# Reading a mixed surface: mutations in a minibinder against FlgN

How does a small protein hold a surface that is greasy in one place and charged in the next? That is the problem posed by the FlgN protein from Pedobacter. The target site mixes oily side chains, which favor nonpolar partners, with acidic ones, which favor positive charge or hydrogen bonds. A side chain that suits one patch may be wasted, or repelled, a short distance away.

The binder is a 65-residue minibinder with three helices. Structures and outcomes here are all computed, not measured, so nothing below shows that any design really binds.

Target sequence: METLINSTLSDELQELYLENKEWLSDILFLEDEMRFFKNLFDQVLSGKIERENLQQLEMISASLNVILERRKQLKNVLECRKSQLEQLLGGNAVKIEIELIEEDAAIIAEIKSLMAAEKLLKDELFTLAEQQKANTGPIVSRPLKVQRYSIF

Starting binder sequence: SPEEKEELRAEIREVIEKLLKYAGPEQRKELEEVRRQMPRMSEQDLSQVANLLIIMLIRAVRRHQ

Predicted starting complex, target first:
């Protein structure tokens, strides 16, 4: 009984730890995509700006800032969680708090929400950049990791 | 400490009640056995069982989202 419980607990902790590292990798990739979108947005701002697009440009600017800040907060949560899981895997006698259940659900919800927000931002930004394309060069797009989270 | 043990037992009961919403017949038997053995468990055993059950619940909730 005790030996089986310890072995099962270690396997489950390892899976949580690996998932946390995958989440960290995904939000680091999200940051790279957001930096690319920010650079593209700066290019659009440096070109000719149509008056009818001003409100959309303001919304895109706000969305860029909000998504980057939310990603930063999520990264901090995931780094703290990673450290906690490492302590548990290292055999330090640490009690897992029941609040970890709520934290797990909140992380998954925030990742899904961030990916959805990024997709909307991408679509709006690329629509605007395509409108400007008649006077500028081609725009390079990076793929999103949306497919990996479609099963959530 | 008797107070710490009872706090762990209360937490385990709460997690078991939530797990039973997802449990099949074999898992239900295992959870009921845990309930029956709790009065005899050391504080270390209770803590390890609580950790395992909390992780099991995280996974069960994920499977039903």
């Amino acid at each position: 009984m005790e030996t089986l419980i310890n072995s099962t607990l270690s396997d489950e902790l390892q899976e949580l730890y690996l998932e946390n590292k995958e989440w960290l990798s995904d939000i680091l990739f999200l940051e790279d995509e957001m930096r690319f979108f920010k650079n593209l947005f700066d290019q659009v701002l440096s070109g000719k700006i149509e008056r009818e697009n001003l409100q959309q440009l303001e919304m895109i600017s706000a969305s860029l800032n909000v998504i980057l800040e939310r990603r930063k907060q999520l990264k901090n949560v995931l780094e703290c969680r990673k450290s906690q899981l490492e302590q548990l895997l290292g055999g330090n006698a640490v009690k897992i708090e029941i609040e970890l259940i709520e934290e797990d659900a909140a992380i998954i919800a925030e990742i899904k929400s961030l990916m959805a927000a990024e997709k909307l931002l991408k679509d709006e930004l690329f629509t605007l950049a395509e409108q400007q394309k008649a006077n500028t060069g081609p725009i390079v797009s990076r793929p999103l990791k949306v497919q990996r989270y479609s099963i959530f | 400490s008797p107070e710490e043990k009872e706090e762990l037992r209360a937490e385990i009961r709460e997690v078991i009640e939530k797990l039973l919403k997802y449990a099949g017949p074999e898992q239900r038997k295992e959870l009921e056995e845990v309930r029956r053995q709790m009065p005899r468990m050391s504080e270390q055993d209770l803590s390890q069982v609580a950790n395992l059950l909390i992780i099991m619940l995280i996974r069960a909730v994920r499977r039903h989202q």

On the target, the oily group includes Ile5, Leu9, Leu16, Ile96, Ile98, Leu100 and Ile101. Acidic residues Glu2, Glu12, Glu15, Glu19 and Asp104 lie among them, with basic Lys95 and Arg81 nearby. The starting binder is the first baseline, and the model cannot place it on the target with confidence, so its contacts are unknown.

## R62Y and Q65M

What happens when binder Arg62, in helix 3, becomes tyrosine and Gln65, in the loop after it, becomes methionine? The double mutant scores below the baseline, which stays in place. Neither version has a trustworthy pose, so contacts cannot explain the drop. The pair removes a positive charge and a polar side chain, but the result cannot be assigned to either mutation.

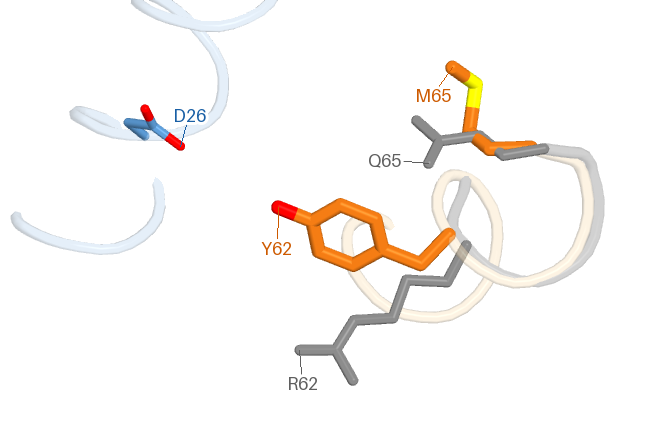
Close-up of R62Y and Q65M, the old binder laid onto the new pose, with old side chains gray, new ones orange and target residue Asp26 blue. The close-ups each come from a single predicted structure, whose polar contacts are dashed; a bond that most other predictions lack is treated as absent in the text.

## N51F and I58K

Both of these positions are in helix 3. Can the binder trade polar Asn51 for aromatic phenylalanine, and oily Ile58 for charged lysine? This design is predicted to bind worse, and the baseline is kept. With no reliable pose before or after, the contacts are silent on the reason, and the two changes remain entangled.

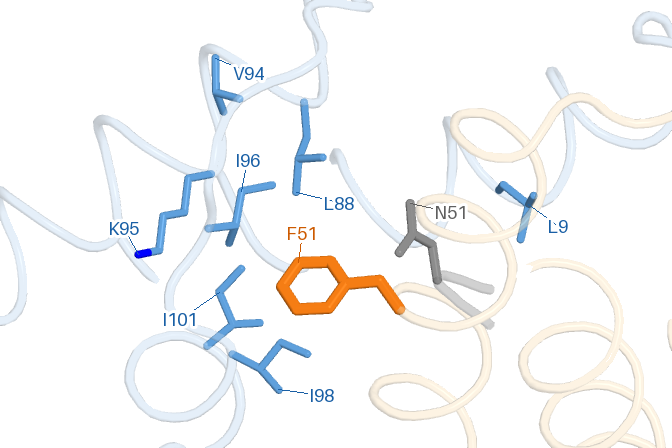
Close-up of N51F with target residues Leu9, Leu88, Val94, Lys95, Ile96, Ile98 and Ile101.

## L8V and L57Q

Suppose Leu8 in helix 1 is trimmed to valine while Leu57 in helix 3 becomes polar glutamine. How does the binder fare? Computed binding goes down, and the baseline does not change. Both mutations reduce oily character, which may matter, but no confident contacts are available to show where.

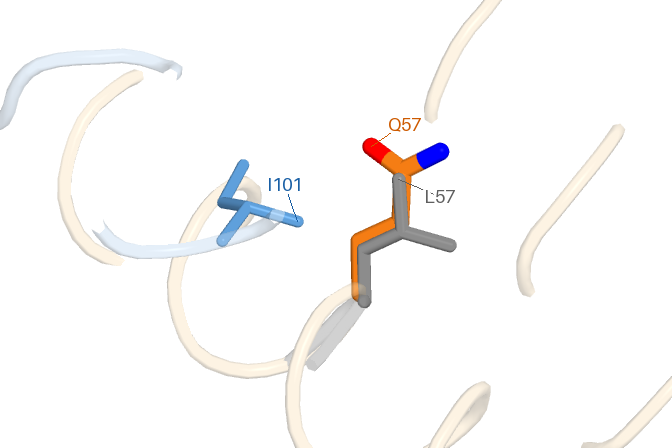
Close-up of L57Q with target residue Ile101.

## R62H

Now Arg62 changes alone, to histidine. Does a smaller side chain, still able to hydrogen-bond, serve at this position? The design scores level with the baseline, which is retained. His62 is modelled against target Leu16, with a hydrogen bond to Asp104. A polar partner for that acid is a plausible reason the change is tolerated, though the starting arginine has no confident contacts for comparison.

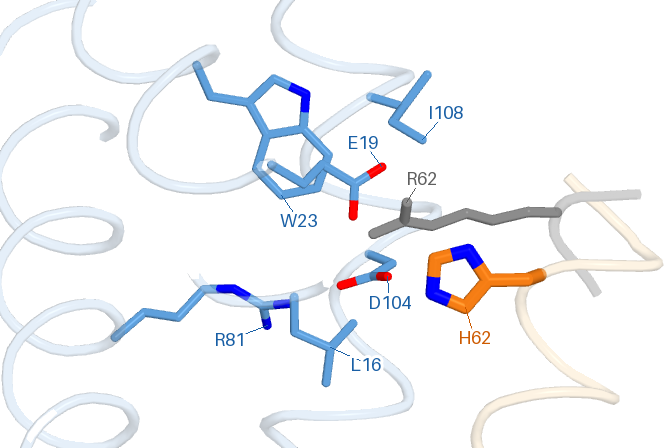
Close-up of R62H with target residues Leu16, Glu19, Trp23, Arg81, Asp104 and Ile108.

## E14D and Q48N

What if two side chains are each shortened while keeping their chemical type, Glu14 to aspartate in helix 1 and Gln48 to asparagine in helix 3? Predicted binding is essentially unchanged, so the baseline stands. Asp14 has no lasting contact with the target. Asn48 hydrogen-bonds to target Asn6 and rests against Leu9, but the baseline's uncertain pose leaves open whether these contacts are new.

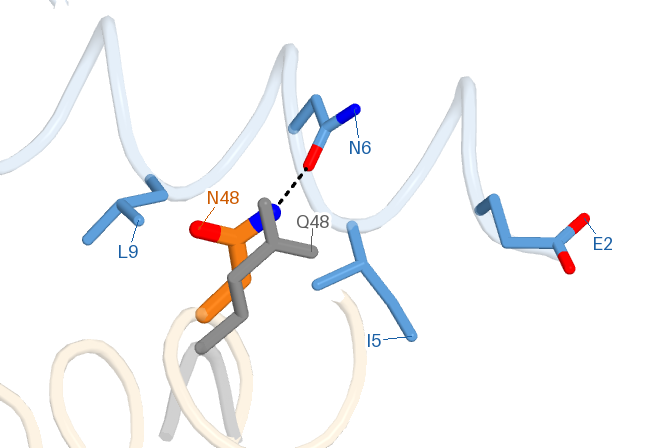
Close-up of Q48N with target residues Glu2, Ile5, Asn6 and Leu9.

## V49T and I58M

In helix 3, Val49 becomes threonine and Ile58 becomes methionine. Does this pair help or hurt? It is predicted to improve binding, and the double mutant becomes the new baseline. Met58 lies against target Leu16, Leu100, Ile101 and Asp104, while Thr49 only grazes Ile5. Methionine's long nonpolar side chain probably suits the oily patch, but the mutations were not separated, so the gain belongs to the pair.

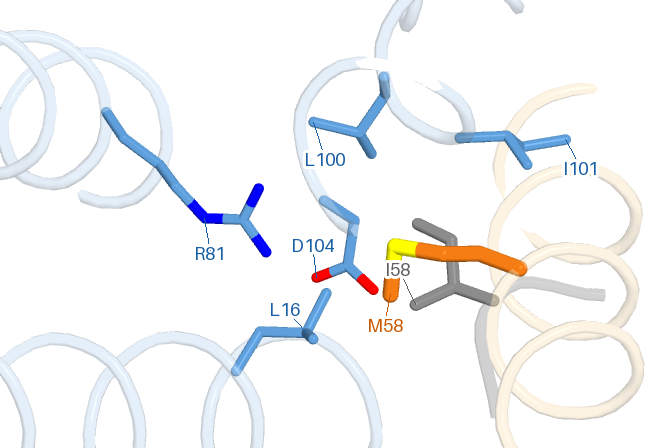
Close-up of I58M with target residues Leu16, Arg81, Leu100, Ile101 and Asp104.

## N51W and R62Y

The new baseline has a readable interface. What follows if Asn51 becomes tryptophan and Arg62 becomes tyrosine? The design falls far below the baseline, which is kept. In the baseline, the Asn51 side chain hydrogen-bonds to the target backbone at Val94 and Ile96, and Arg62 forms salt bridges with Glu19 and Asp104. Neither replacement has a confident pose. Losing polar and charged partners together may explain the fall, without showing which loss matters more.

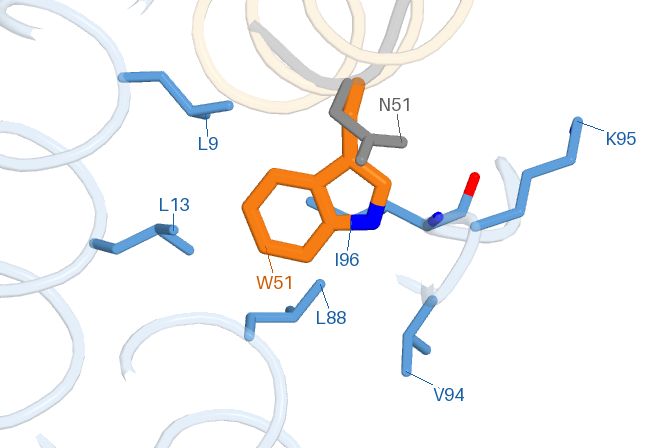
Close-up of N51W, the variant laid onto the earlier design's pose, with target residues Leu9, Leu13, Leu88, Val94, Lys95 and Ile96.

## R59S

Arg59 sits in helix 3. Can small, uncharged serine replace it? The mutation is expected to reduce affinity, and the baseline remains. Arg59 had salt bridges with target Glu12 and Glu15, and serine has neither the charge nor the bulk to replace them. That is a reasonable inference, although the variant's own pose is uncertain.

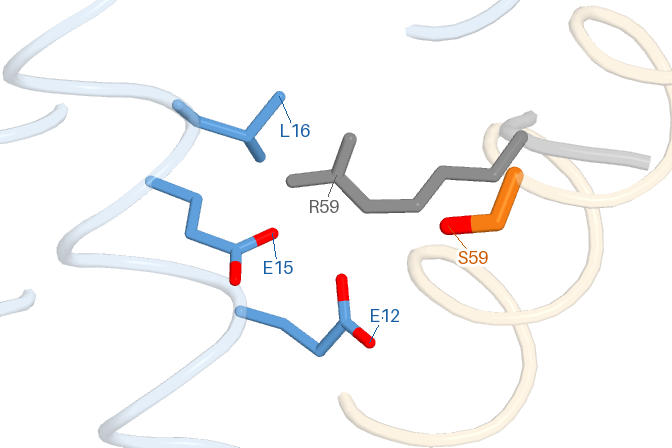
Close-up of R59S with target residues Glu12, Glu15 and Leu16.

## R59I

And if Arg59 becomes isoleucine, giving up charge but keeping some bulk? Computed binding holds about steady, and the baseline is not replaced. Ile59 nestles against Glu12, Glu15 and Leu16, so nonpolar contact may make up for the lost salt bridges. Elsewhere, binder Arg62 gains contacts with Leu16, Trp23 and Asp104, while Asn51 loses its contact with Leu9.

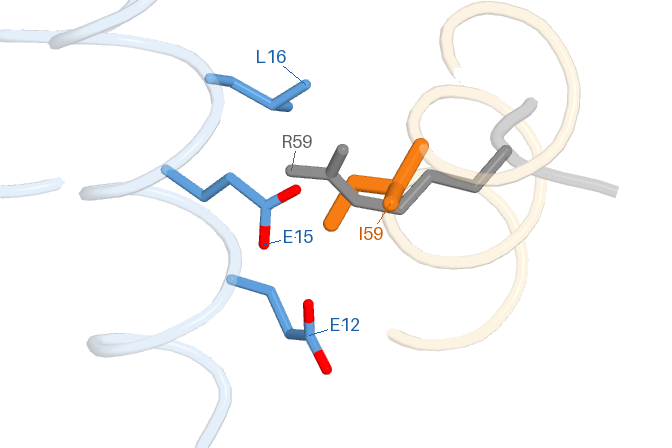
Close-up of R59I with target residues Glu12, Glu15 and Leu16.

## I54R and R59Y

What does the interface make of a positive charge at position 54 and an aromatic ring at position 59, both in helix 3? The pair is predicted to impair binding, so the baseline carries on. Ile54 had been packed against target Ile96 and Ile98, an oily setting poorly matched to arginine's charge. Arg59's salt bridges are also given up, and the variant has no dependable pose to divide the blame.

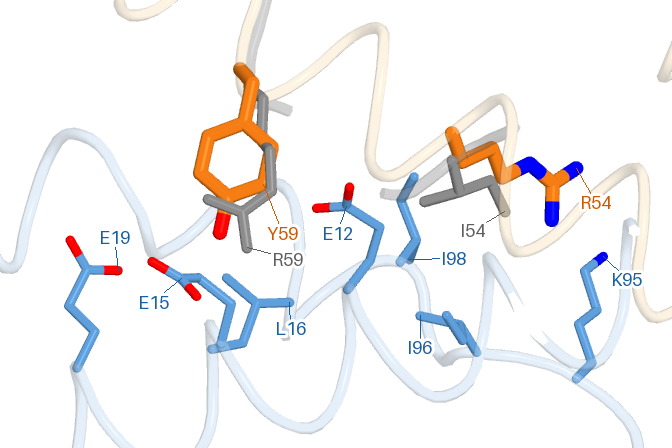
Close-up of I54R and R59Y with target residues Glu12, Glu15, Leu16, Glu19, Lys95, Ile96 and Ile98.

## R62Y alone

With Asn51 left untouched, what does tyrosine do at position 62? It scores far below the baseline, which is unchanged. Arg62 bridges target Glu19 and Asp104 and touches Ile108, despite lying close to like-charged Arg81. Tyrosine is uncharged at ordinary pH and cannot restore those salt bridges, a likely reason for the large loss. Its pose is not resolved with confidence.

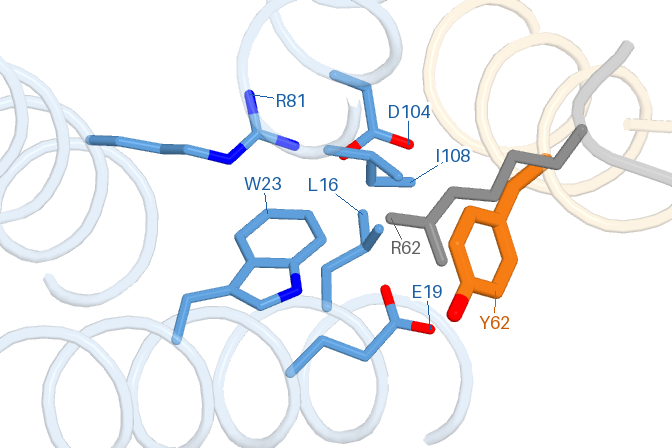
Close-up of R62Y with target residues Leu16, Glu19, Trp23, Arg81, Asp104 and Ile108.

## Q48L and M58F

Could helix 3 work with more oil, leucine for Gln48 and phenylalanine for Met58? This design is predicted to bind much worse, leaving the baseline in place. Gln48 had a hydrogen bond to target Asn6 that leucine's side chain cannot make. Met58 had its contacts with Leu16, Leu100, Ile101 and Asp104, and whether a rigid ring could keep them is unclear without a confident pose. The two effects cannot be told apart.

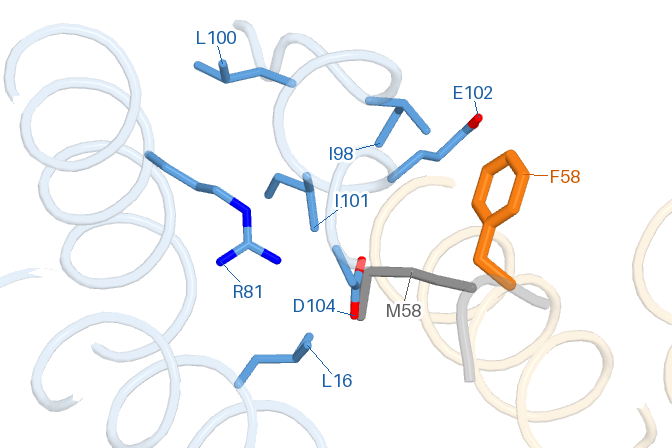
Close-up of M58F with target residues Leu16, Arg81, Ile98, Leu100, Ile101, Glu102 and Asp104.

## I55V and M58E

How does the binder respond when Ile55 is shortened to valine and Met58 becomes negatively charged glutamate? Computed binding goes down sharply, and the baseline persists. Ile55 had been in contact with Glu12, Leu13, Leu16 and Ile96. At position 58, a negative charge would enter a mostly oily patch that also holds acidic Asp104, which is probably unfavorable. Still, the mutations came together and the pose is uncertain.

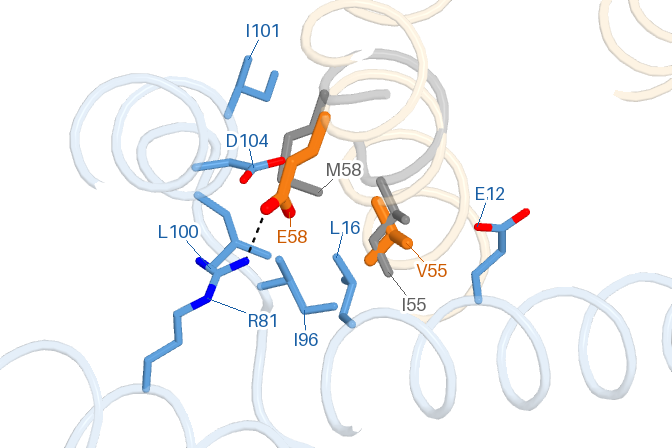
Close-up of I55V and M58E with target residues Glu12, Leu16, Arg81, Ile96, Leu100, Ile101 and Asp104.

## E33D and R59E

Here Glu33 in helix 2 is shortened to aspartate, and Arg59 in helix 3 has its charge reversed. What is the effect? The design scores below the baseline, which is kept. Glu33 had only a faint contact with target Met1, and Asp33 has none that lasts. Glu59 now sits near like-charged Glu12, a plausible source of strain. The whole pose also shifts, costing the salt bridge between binder Glu11 and target Lys95, so the cause is not cleanly isolated.

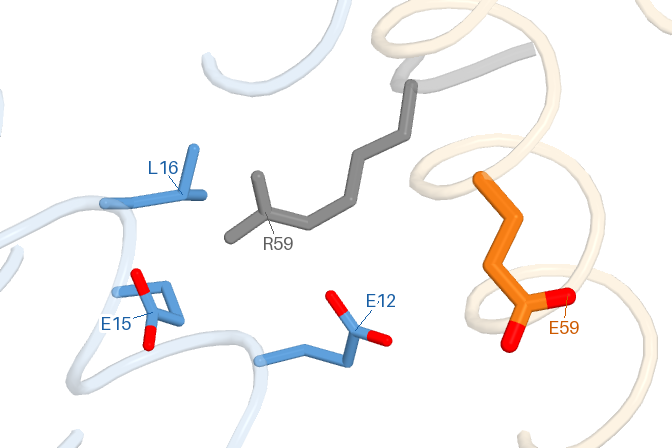
Close-up of R59E with target residues Glu12, Glu15 and Leu16.

## D45L

Asp45, in helix 3, lies against target Glu2. What if it becomes leucine? This single mutation is expected to enhance affinity by a large margin, and it gives the new baseline. Two negative charges had been close together. Leu45 removes that repulsion and touches both Glu2 and Ile5, so relief of like charge and added oily contact are both likely contributors.

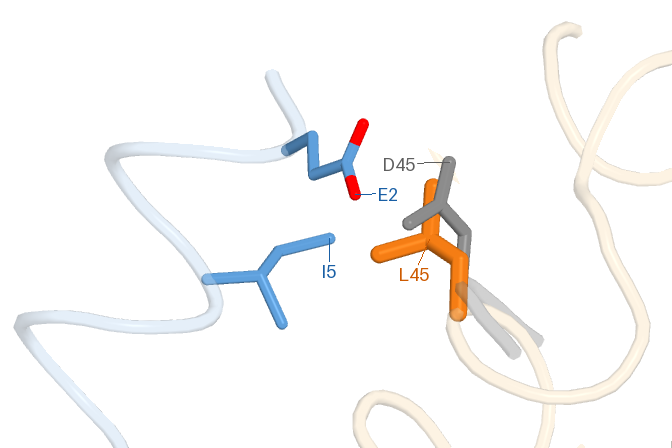
Close-up of D45L with target residues Glu2 and Ile5.

## K18E and N51I

Next, Lys18 in helix 1 becomes glutamate and Asn51 in helix 3 becomes isoleucine. Can position 51 manage on oily contact? The double mutant is predicted to bind far worse, and the baseline holds. Ile51 still touches target Leu9 and Ile96, but the hydrogen bonds to the backbone of Val94 and Ile96 are gone, which may be costly. Lys18 had only brushed Ile98. The Glu11 salt bridge with Lys95 is lost too, so K18E may also share in the result.

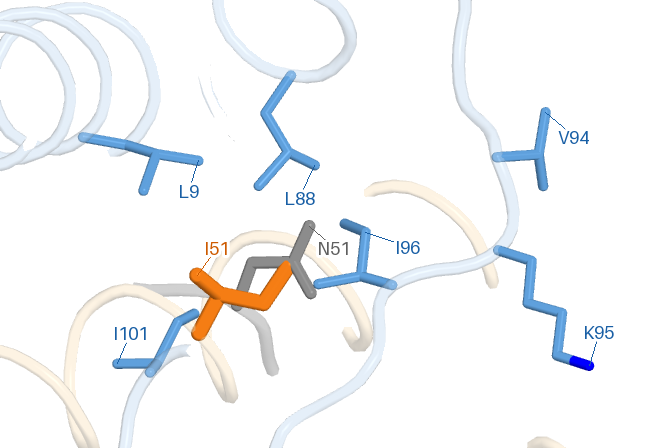
Close-up of N51I with target residues Leu9, Leu88, Val94, Lys95, Ile96 and Ile101.

## R59F

Does phenylalanine suit position 59, where arginine pairs with Glu12 and Glu15? The design comes out about even with the baseline, which stays. The salt bridges disappear, and Phe59 lies against Leu16 instead. One kind of contact seems to substitute for the other.

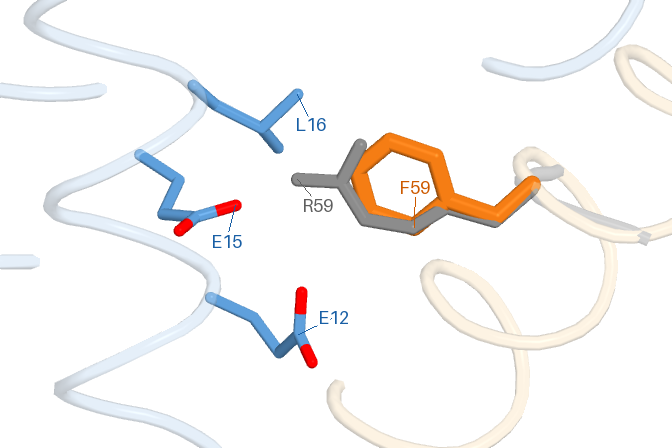
Close-up of R59F with target residues Glu12, Glu15 and Leu16.

## Q48N and R59F

What if that same phenylalanine is joined by asparagine at position 48? The pair scores above the baseline and replaces it. Asn48 hydrogen-bonds to target Asn6 while keeping contact with Leu9, and Phe59 again meets Leu16. Binder Val34 also gains a contact with Met1. Since R59F alone made little difference, Asn48 probably contributes here, but it was not tested alone on this baseline.

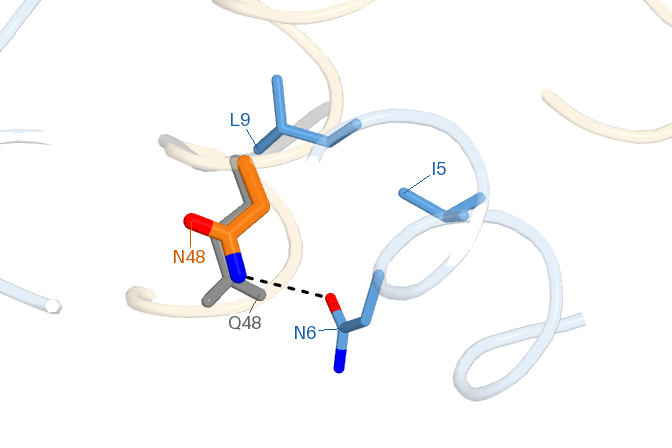
Close-up of Q48N with target residues Ile5, Asn6 and Leu9.

## The best design

This last design is the best overall, predicted to bind far better than the starting binder. It carries V49T, I58M, D45L, Q48N and R59F, and its modelled interface is confident.

Best binder sequence: SPEEKEELRAEIREVIEKLLKYAGPEQRKELEEVRRQMPRMSEQLLSNTANLLIIMLMFAVRRHQ

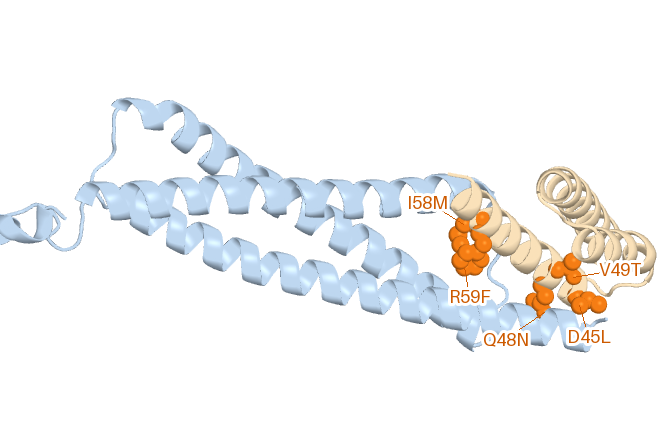
The whole final complex, with the target pale blue, the binder pale orange and the side chains that differ from the start as orange spheres.

## What this target wants from a binder

The predictions favor a third helix that carries most of the interface and matches each patch in turn. Leucine at 45 is the clearest single gain: beside target Glu2 and Ile5, an oily side chain is favored over a negative one. Leu52, Ile54, Ile55, Leu57 and Val61 supply further oily contacts. Changes at 54, 55 and 57 accompanied losses, though always with a second mutation.

Position 58 appears to favor a flexible nonpolar side chain such as methionine. Lysine, glutamate and phenylalanine all appeared in weaker designs, each with a partner mutation that clouds the lesson.

Polar groups still matter at particular points. Asn51 is worth keeping for its hydrogen bonds to the target backbone; phenylalanine, tryptophan and isoleucine all came with losses, though never alone. Asparagine at 48 looks useful beside Asn6. Arginine at 62 is favored for its salt bridges with Glu19 and Asp104, and tyrosine there is best avoided. Histidine was tolerated, but only on the starting binder.

Position 59 is more forgiving: arginine, isoleucine and phenylalanine score alike, while serine is predicted to be worse. Glutamate and tyrosine also appeared in weaker designs, but alongside other mutations. The broad advice is to put oily side chains against oily patches, keep the polar contacts that have clear partners, and avoid placing negative charge beside the target's acids.